# Side-chain choices in a nanobody against an S4 domain protein

The target was an RNA-binding S4 domain-containing protein from the DPANN group.

Target sequence: MKARVQKIISNAGYCSRRKAEELILQGLVKVDGKAIKLGDKAEPEKDDITINGLEIKIEKRIYILFNKPAGYITTLNDPLKRKTIFDVIDIKEHIFPVGRLDRDTSGLLILTNDGDFANKIMHPRYEIEKIYRVRIDHELKESDIKKLENGVIVDDKKTWPARISEIKPDIFDITIHEGRNRIVRKMMSALGYNVLSLERIAIEDIKINGLAPGHYRNLTSSEINKLLTKNNKFTE

Starting nanobody, numbered sequentially along the chain: EVQLVESGGGLVQAGGSLRLSCVASGITSDRYAMAWYRQPPGNERDWVATIIDRSISYADSVKGRFTVSRDNAKNTLYLQMNSLEPEDTATYYCWDFEYRIWGQGTLVTVSS

Predicted complex (target, then binder):
């Protein structure tokens, strides 16, 4: 995929786009050994780009959907040296999770090396909708379903109304757009239930179907665009 | 209760430098994901930089000039701002993605 060279340099983290343009005008930027002009394009994965003779390492943009198994920590470093998601993800680029799941929570997690993408979808005004499959230690009472749908007091604040679906005696799905830490577990604890398993089965329109635990796939262009389109309405 | 307090803002001449601090209090867990935003006068808050674990990303307008660092022992996030331009004039805020809270902000004014 070809892009303007000043954008490639900036996206690689070497300098701002404005500074990259200055370097190009000074004749200091070469592609495959040839000095370029402002506005010239290159393929970051195929072409050799140098600044003052120093090679610029261009990392491929990565957007993956990972099905996190329970028992893995969502972090790059753990001082207690517990298992992390990076023990099962074999990707050389420095990727990071967009959001976190607790050690004992399983399911969908987005990872990327694109900070602009991550910041857009994690924007403070954007409340990502998530669906969790919850297994509890005893049958969910109908009165407690009503409480979840109306809001539950957690950490001195009432939760926003949740949607409850796919109800079975000890399993149900809960749809939330709350971002607070451990919110599903806290909601259930407040109602007197122990959560035996918790699995994130959807992030917005992105579903877990066909993705095995411990495996990952690329997000499709459609999935990326849908996430960005919803966010763009908040950031305009 | 969790609070974020920014400091280090002030008036500086173009080309100058400032270091902002964001001190977190009331936190009992790690500071996994945080960001710096800025709000120019009369405008919306703009993203400046994000740190997630050890991975750092910057807005194009500040790449090469701004550096994020973190001191976990002091629960402090830093923003080192070099080669400041008048366009960098804004109130700077830190944001915690897990607690979803803002600090109160610190004003940076860059004069020409």
């Amino acid at each position: 995929m070809k892009a303007r060279v000043q954008k490639i340099i900036s996206n690689a983290g070497y300098c701002s786009r404005r500074k990259a343009e200055e370097l190009i005008l000074q004749g200091l930027v070469k592609v495959d050994g040839k000095a370029i002009k402002l506005g010239d394009k290159a393929e970051p994965e195929k072409d050799d780009i140098t600044i003052n003779g120093l090679e610029i390492k261009i990392e491929k943009r990565i957007y993956i959907l990972f099905n996190k198994p329970a028992g893995y920590i969502t972090t790059l470093n753990d001082p207690l040296k517990r298992k992390t998601i990076f023990d099962v993800i074999d990707i050389k680029e420095h990727i990071f999770p967009v959001g976190r799941l607790d050690r004992d929570t399983s399911g969908l997690l987005i990872l990327t090396n694109d900070g602009d993408f991550a910041n857009k979808i994690m924007h403070p005004r954007y409340e990502i909708e998530k669906i969790y499959r919850v297994r509890i230690d005893h049958e969910l009472k109908e009165s407690d379903i009503k409480k979840l749908e109306n809001g539950v007091i957690v950490d001195d604040k009432k939760t926003w109304p949740a949607r409850i679906s796919e109800i079975k005696p000890d399993i149900f799905d809960i749809t939330i757009h709350e971002g607070r830490n451990r919110i599903v577990r806290k909601m259930m604890s407040a109602l007197g239930y122990n959560v035996l398993s918790l699995e994130r089965i959807a992030i917005e329109d992105i579903k877990i179907n066909g993705l095995a635990p411990g495996h990952y796939r690329n997000l499709t262009s459609s999935e990326i665009n849908k996430l960005l389109t919803k966010n763009n309405k908040f950031t305009e | 209760e969790v609070q974020l307090v920014e400091s280090g803002g002030g008036l500086v001449q173009a080309g100058g430098s400032l270091r902002l601090s964001c001190v977190a209090s009331g936190i009992t867990s790690d500071r996994y994901a945080m960001a710096w935003y800025r709000q120019p006068p009369g405008n919306e808050r703009d993203w400046v930089a994000t740190i997630i674990d050890r991975s750092i990303s910057y807005a194009d307008s500040v790449k090469g000039r701004f550096t994020v660092s973190r001191d976990n022992a002091k629960n402090t996030l830093y923003l080192q701002m070099n080669s400041l331009e008048p366009e960098d004039t804004a109130t700077y805020y830190c944001w915690d993605f897990e607690y979803r809270i803002w600090g109160q902000g610190t004003l940076v004014t860059v004069s020409s």

All structures and binding changes described here were predicted by computation, not measured.

## CDR3 and the target's charged patches

The first design combined I52S, S57Q, E98I and R100S. Binder I52 had rested on target F96, and S57 had grazed G115. Binder E98 had formed a salt bridge with target R100, while the binder's own R100 had paired with target E127 and touched P124 and G179. Predicted affinity fell sharply, and no reliable binding mode emerged. Removing both salt bridges was a plausible cause.

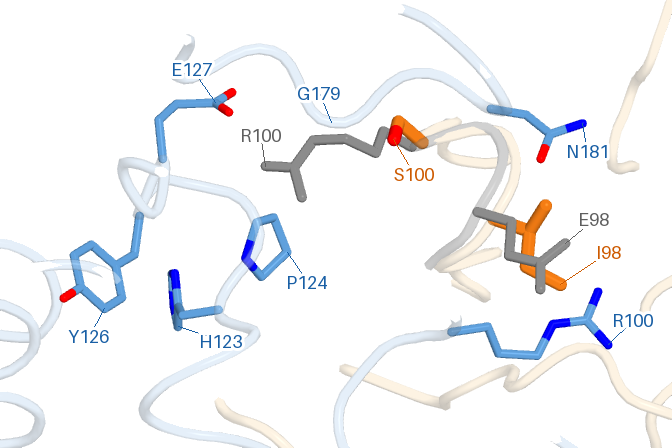
R100S and E98I overlaid on the parent pose near target R100, P124 and E127, with old side chains gray, new ones orange and target residues blue. Dashes in these pictures mark polar contacts in a single prediction; the text follows the consensus of the predictions, so the two can differ.

D30L and R100L put leucines in place of the binder's partners for target R100 and E127, respectively. The pair was predicted to be very damaging and gave no convincing complex, probably because leucine cannot satisfy either charge.

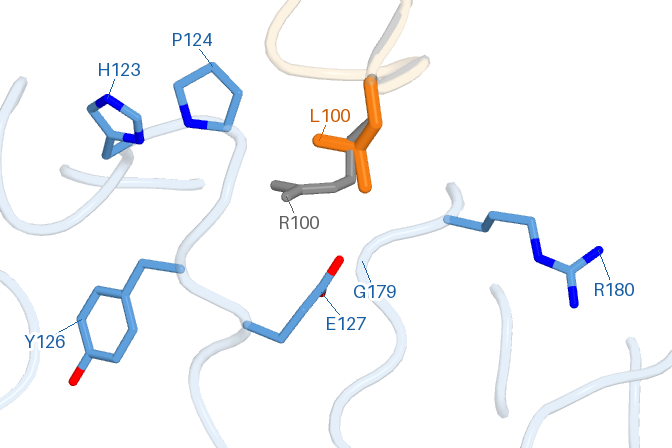
R100L superimposed on the parent pose beside target P124, E127 and G179.

S55F enlarged a residue lying against target F96, and R100E reversed the charge facing target E127. The design was predicted to be tolerated, without gain, and was not kept. Binder F55 touched target H94 and F96. Binder E100 hydrogen-bonded to the backbone of target G179 and reached R180, perhaps offsetting the lost salt bridge and repulsion from nearby E178.

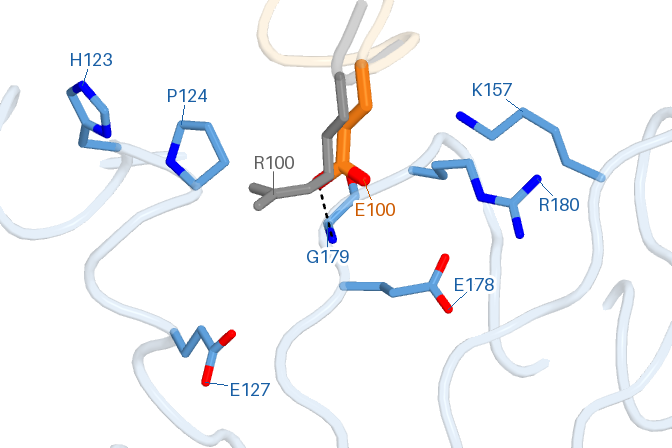
R100E among target E127, E178, G179 and R180.

S55A, S57T, E98Y and R100V altered the contacts with target F96, G115, R100 and E127, respectively. These replacements were expected to reduce affinity greatly, and the nanobody could not be placed reliably. As in the first design, both CDR3 salt bridges had been removed.

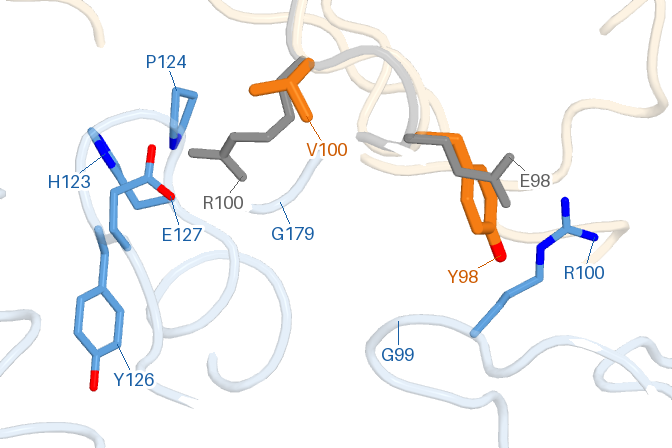
R100V and E98Y laid over the parent pose near target R100, P124 and E127.

I56T changed a residue without a steady target contact, and E98D shortened the acid paired with target R100. Predicted affinity rose, and this design became the parent sequence. Binder D98 kept the salt bridge, while Y32 gained a hydrogen bond to the backbone of target G99 and contact with M122. The shorter acid may have seated the loops better, although its effect was not separated from that of I56T.

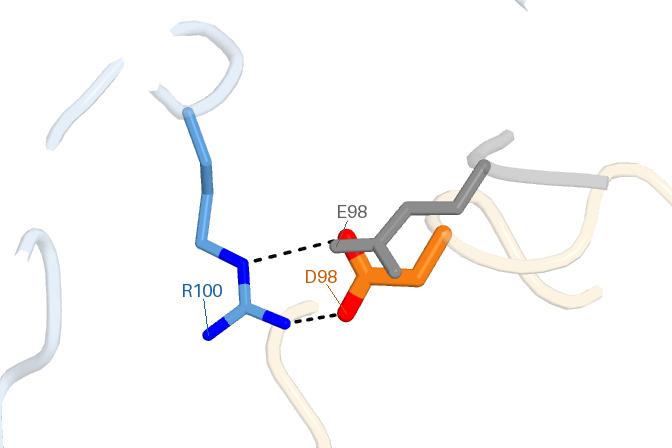
E98D beside target R100.

## CDR1 and the target loop from F96 to R100

Y32F, D53E, Y58P and D98T came together. Binder Y32 had hydrogen-bonded to the target backbone at P97 and G99; the others had touched target L76, brushed D116 and paired with R100, respectively. The combination was predicted to weaken binding severely, leaving no trustworthy pose. Losing the acid at position 98 or straining the backbone with proline could each have contributed.

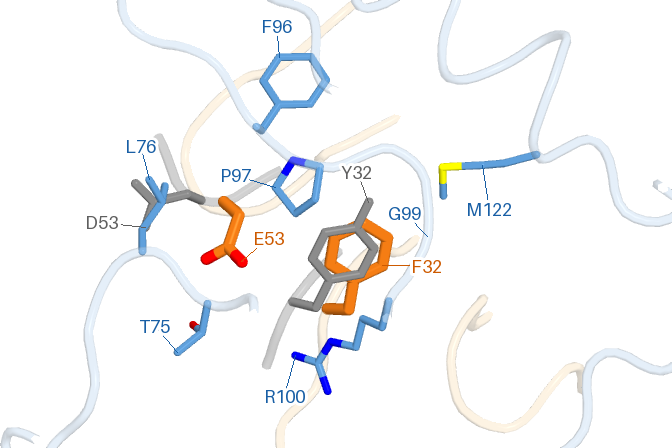
Y32F and D53E with target L76, P97, G99 and R100.

Y32F was next paired with Y99R, removing the hydroxyl near target P97 and G99 and charging a position that had no steady partner. Predicted affinity dropped steeply, with no dependable complex to explain why. A new positive charge near target R100 was one possible cause, but neither replacement was tested alone.

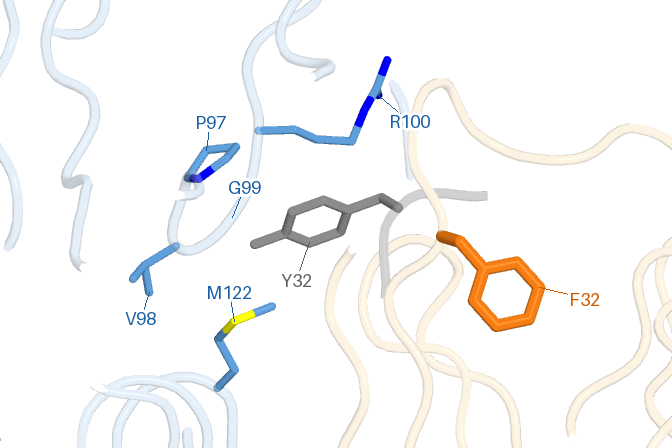
Y32F against target P97, G99, R100 and M122.

Another design carried Y32S, I52L, F97L and R100N. Binder Y32, I52 and F97 had surrounded target M122, and binder R100 had bonded to the backbone of target P124. A large loss of affinity was predicted, and the binding mode was uncertain. Removing two aromatic rings probably left the methionine poorly covered.

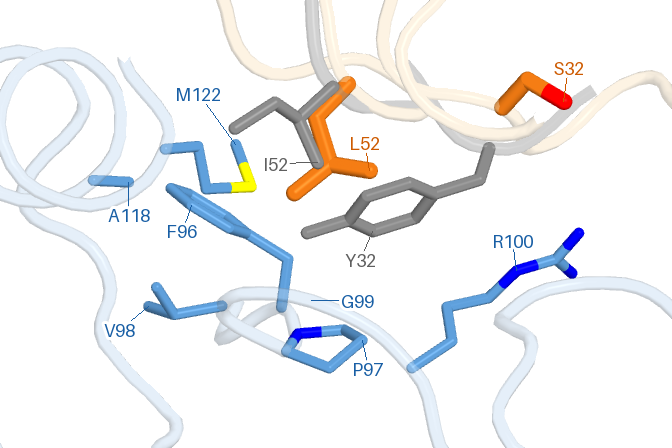
Y32S and I52L overlaid on the parent pose around target F96, P97 and M122.

## The hydrophobic surface at target F96, M122 and P124

D53S and S55N exchanged small polar residues lying against target L76 and F96. Predicted affinity was essentially unchanged, and the parent sequence stayed. Both contacts survived, and binder K63 gained a salt bridge with target D116. These positions appeared to accept modest polar changes.

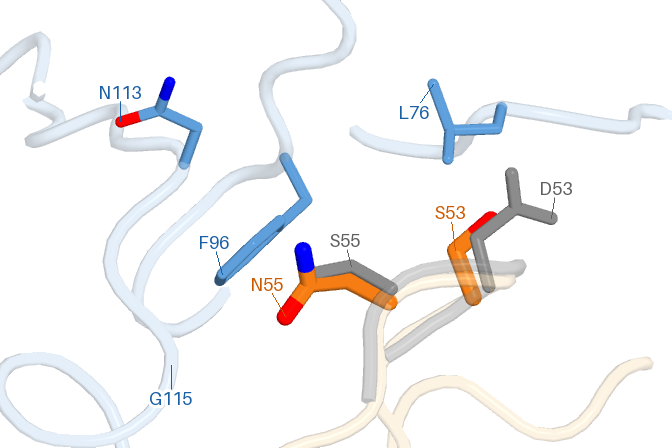
S55N and D53S beside target F96 and L76.

I52F enlarged the residue touching target F96 and M122, and W95R replaced the ring on target P124. This design was predicted to be highly damaging and found no reliable pose. Phenylalanine may have crowded its site, or arginine may have suited the nonpolar proline surface poorly.

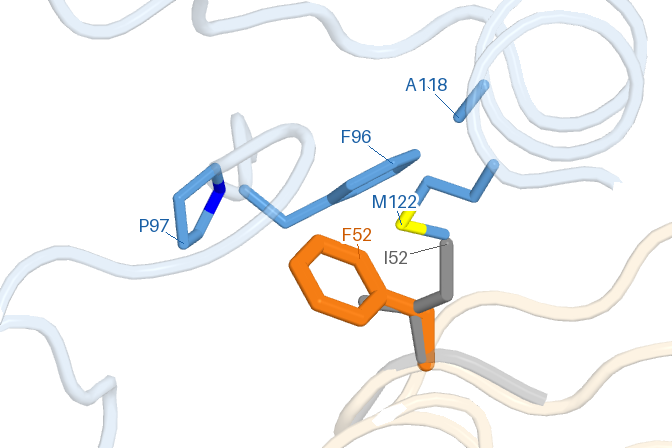
I52F superimposed on the parent pose near target F96, A118 and M122.

T50H, I52M, W95L and F97W reworked the same region. Binder T50 had hydrogen-bonded to target N119, and the others had covered target F96, M122 and P124. The set was expected to reduce affinity. The nanobody shifted: its H50 met target G115 instead of N119, M52 lacked the F96 contact, and W47 lost its bond to N119. Binder W97 spanned target N119, M122 and P124, but this wider reach apparently did not compensate.

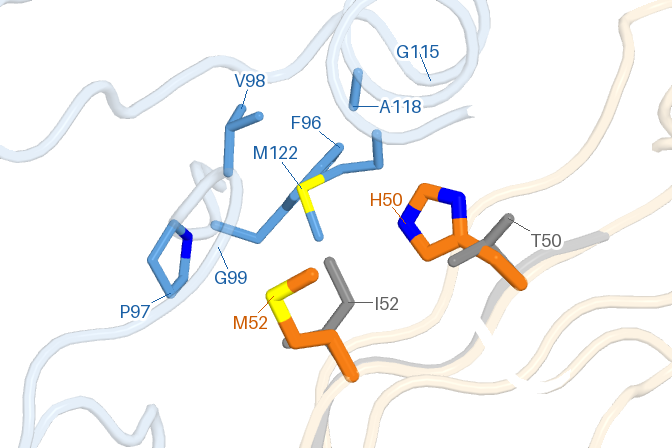
I52M and T50H near target F96, G115 and M122, with the parent binder laid onto the new pose.

## The loops facing target F96, R100 and G179

S55V, T56I, D98E and R100E changed the partners of target F96, R100 and P124, along with the noncontacting position 56. Predicted affinity fell. Binder V55 still touched target F96, E98 kept its salt bridge, and E100 bonded to target K157 and G179 while lying near acidic E178. However, binder Y32 lost target G99 and M122. Those contacts had arrived with T56 and D98, suggesting that reversing this pair was costly.

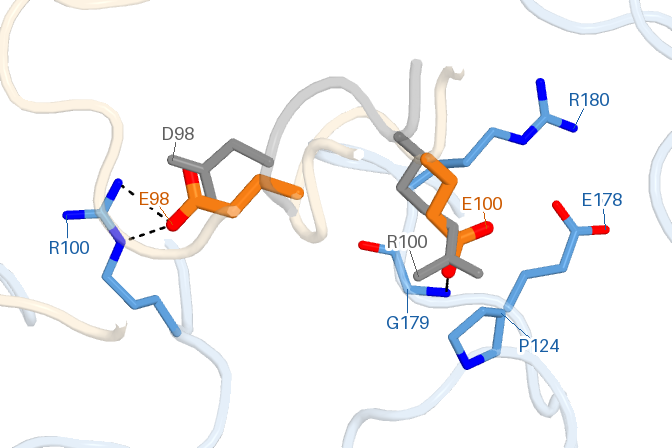
R100E and D98E near target R100, E178, G179 and R180.

Y32F, R54G, S55F and R100E were then combined. Binder Y32 had bonded to target P97 and G99, R54 had lacked a steady partner, S55 had touched target F96, and binder R100 had bonded to target P124. The design was predicted to strengthen binding and became the parent sequence.

In a shifted pose, binder F32 lay against target P97, G99 and R100, F55 met target F96, and E100 bonded to the backbone of target G179. Binder D30 and R45 gained backbone hydrogen bonds with target R100 and R125, while binder W47 and T50 lost their bonds to N119. Because Y32F had appeared in poorly rated designs and S55F with R100E had been neutral, the benefit probably depended on context, perhaps including the flexibility of G54.

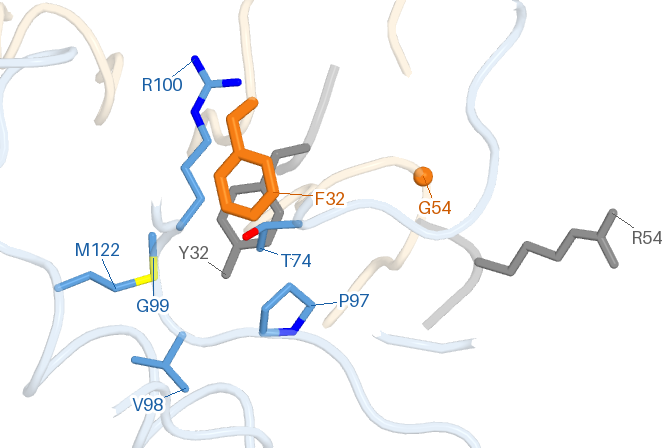
Y32F and R54G with target T74, P97, G99 and R100.

S29N, F32I, F55P and F97I changed a residue grazing target N181 and the rings resting on target P97, F96 and M122. Predicted affinity fell drastically, and no credible complex formed. The smaller side chains probably could not replace the aromatic surfaces, and proline may have distorted CDR2.

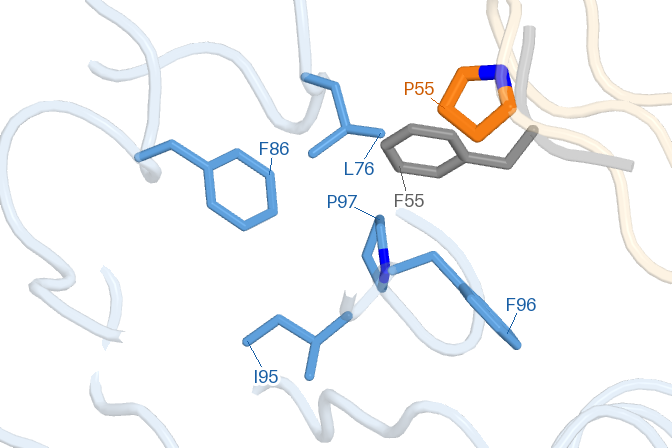
F55P near target L76, F96 and P97.

A33P altered a residue only just reaching target M122, and F55I replaced the ring on target F96. Together they were predicted to be damaging. Binder P33 pressed against M122, and I55 touched target L76 and F96, but binder F32 lost target P97 and G99, and D30 lost its backbone hydrogen bond. Proline may have pulled the neighbouring CDR1 residues out of position.

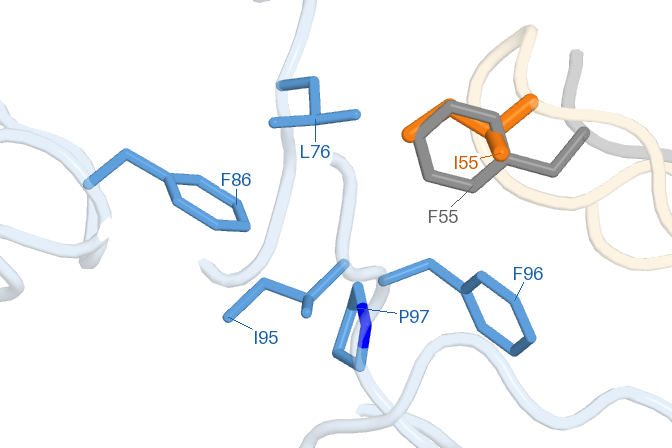
F55I beside target L76, I95 and F96.

R31S, F32Y, D98E and Y99E formed another design. Binder R31 had lacked a steady contact, F32 had covered target P97, G99 and R100, D98 had paired with target R100, and Y99 had skimmed target R180. The replacements were expected to reduce affinity. Binder Y32 bonded to the P97 backbone but missed G99, E98 retained the salt bridge, and I52 lost target M122. As before, glutamate at position 98 coincided with poorer reach from position 32, hinting that the acid's length mattered.

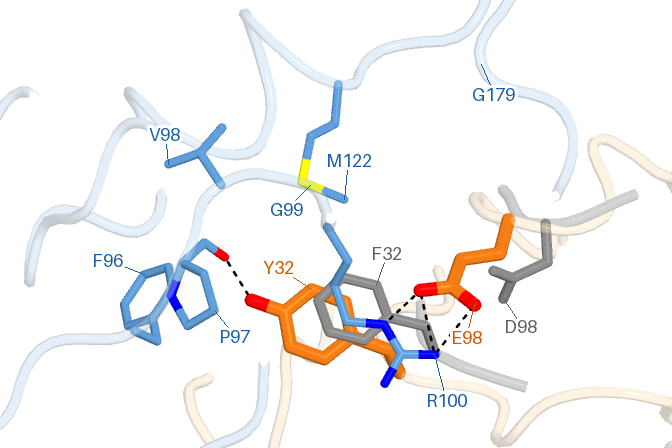
F32Y and D98E near target P97, G99, R100 and M122.

## The whole interface

The best design carried Y32F, R54G, S55F, I56T, E98D and R100E. It was predicted to bind far better than the starting nanobody, with moderate confidence in its modelled interface.

Final sequence: EVQLVESGGGLVQAGGSLRLSCVASGITSDRFAMAWYRQPPGNERDWVATIIDGFTSYADSVKGRFTVSRDNAKNTLYLQMNSLEPEDTATYYCWDFDYEIWGQGTLVTVSS

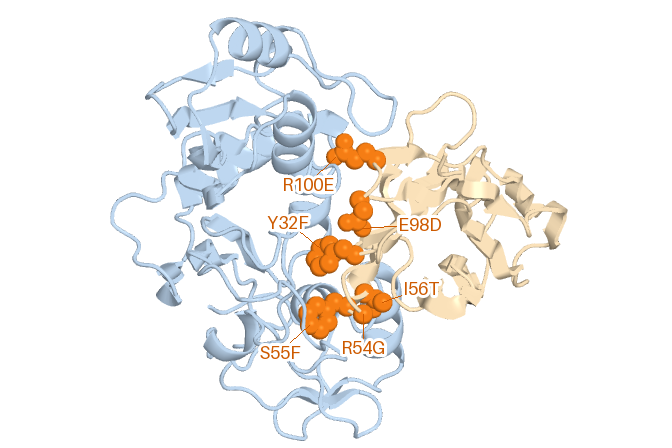
The final complex, with the target pale blue, the binder pale orange and side chains that differ from the start as orange spheres.

The predictions favored an acid at binder position 98 facing target R100, preferably aspartate accompanied by T56. They also favored broad hydrophobic cover: an aromatic ring at binder position 32 against target P97 and G99, I52 against target F96 and M122, and binder W95 and F97 over target M122 to P124. Binder position 55 accepted small polar residues or phenylalanine, the latter joining G54 in the best design. Binder position 100 accepted arginine or glutamate, both able to hydrogen-bond to the target backbone.

The predictions disfavored designs with uncharged residues at binder positions 98 or 100, nonaromatic residues at 32, 95 or 97, replacements of I52, or new prolines in CDR1 and CDR2. Since every design changed several residues, these preferences were inferred from combinations.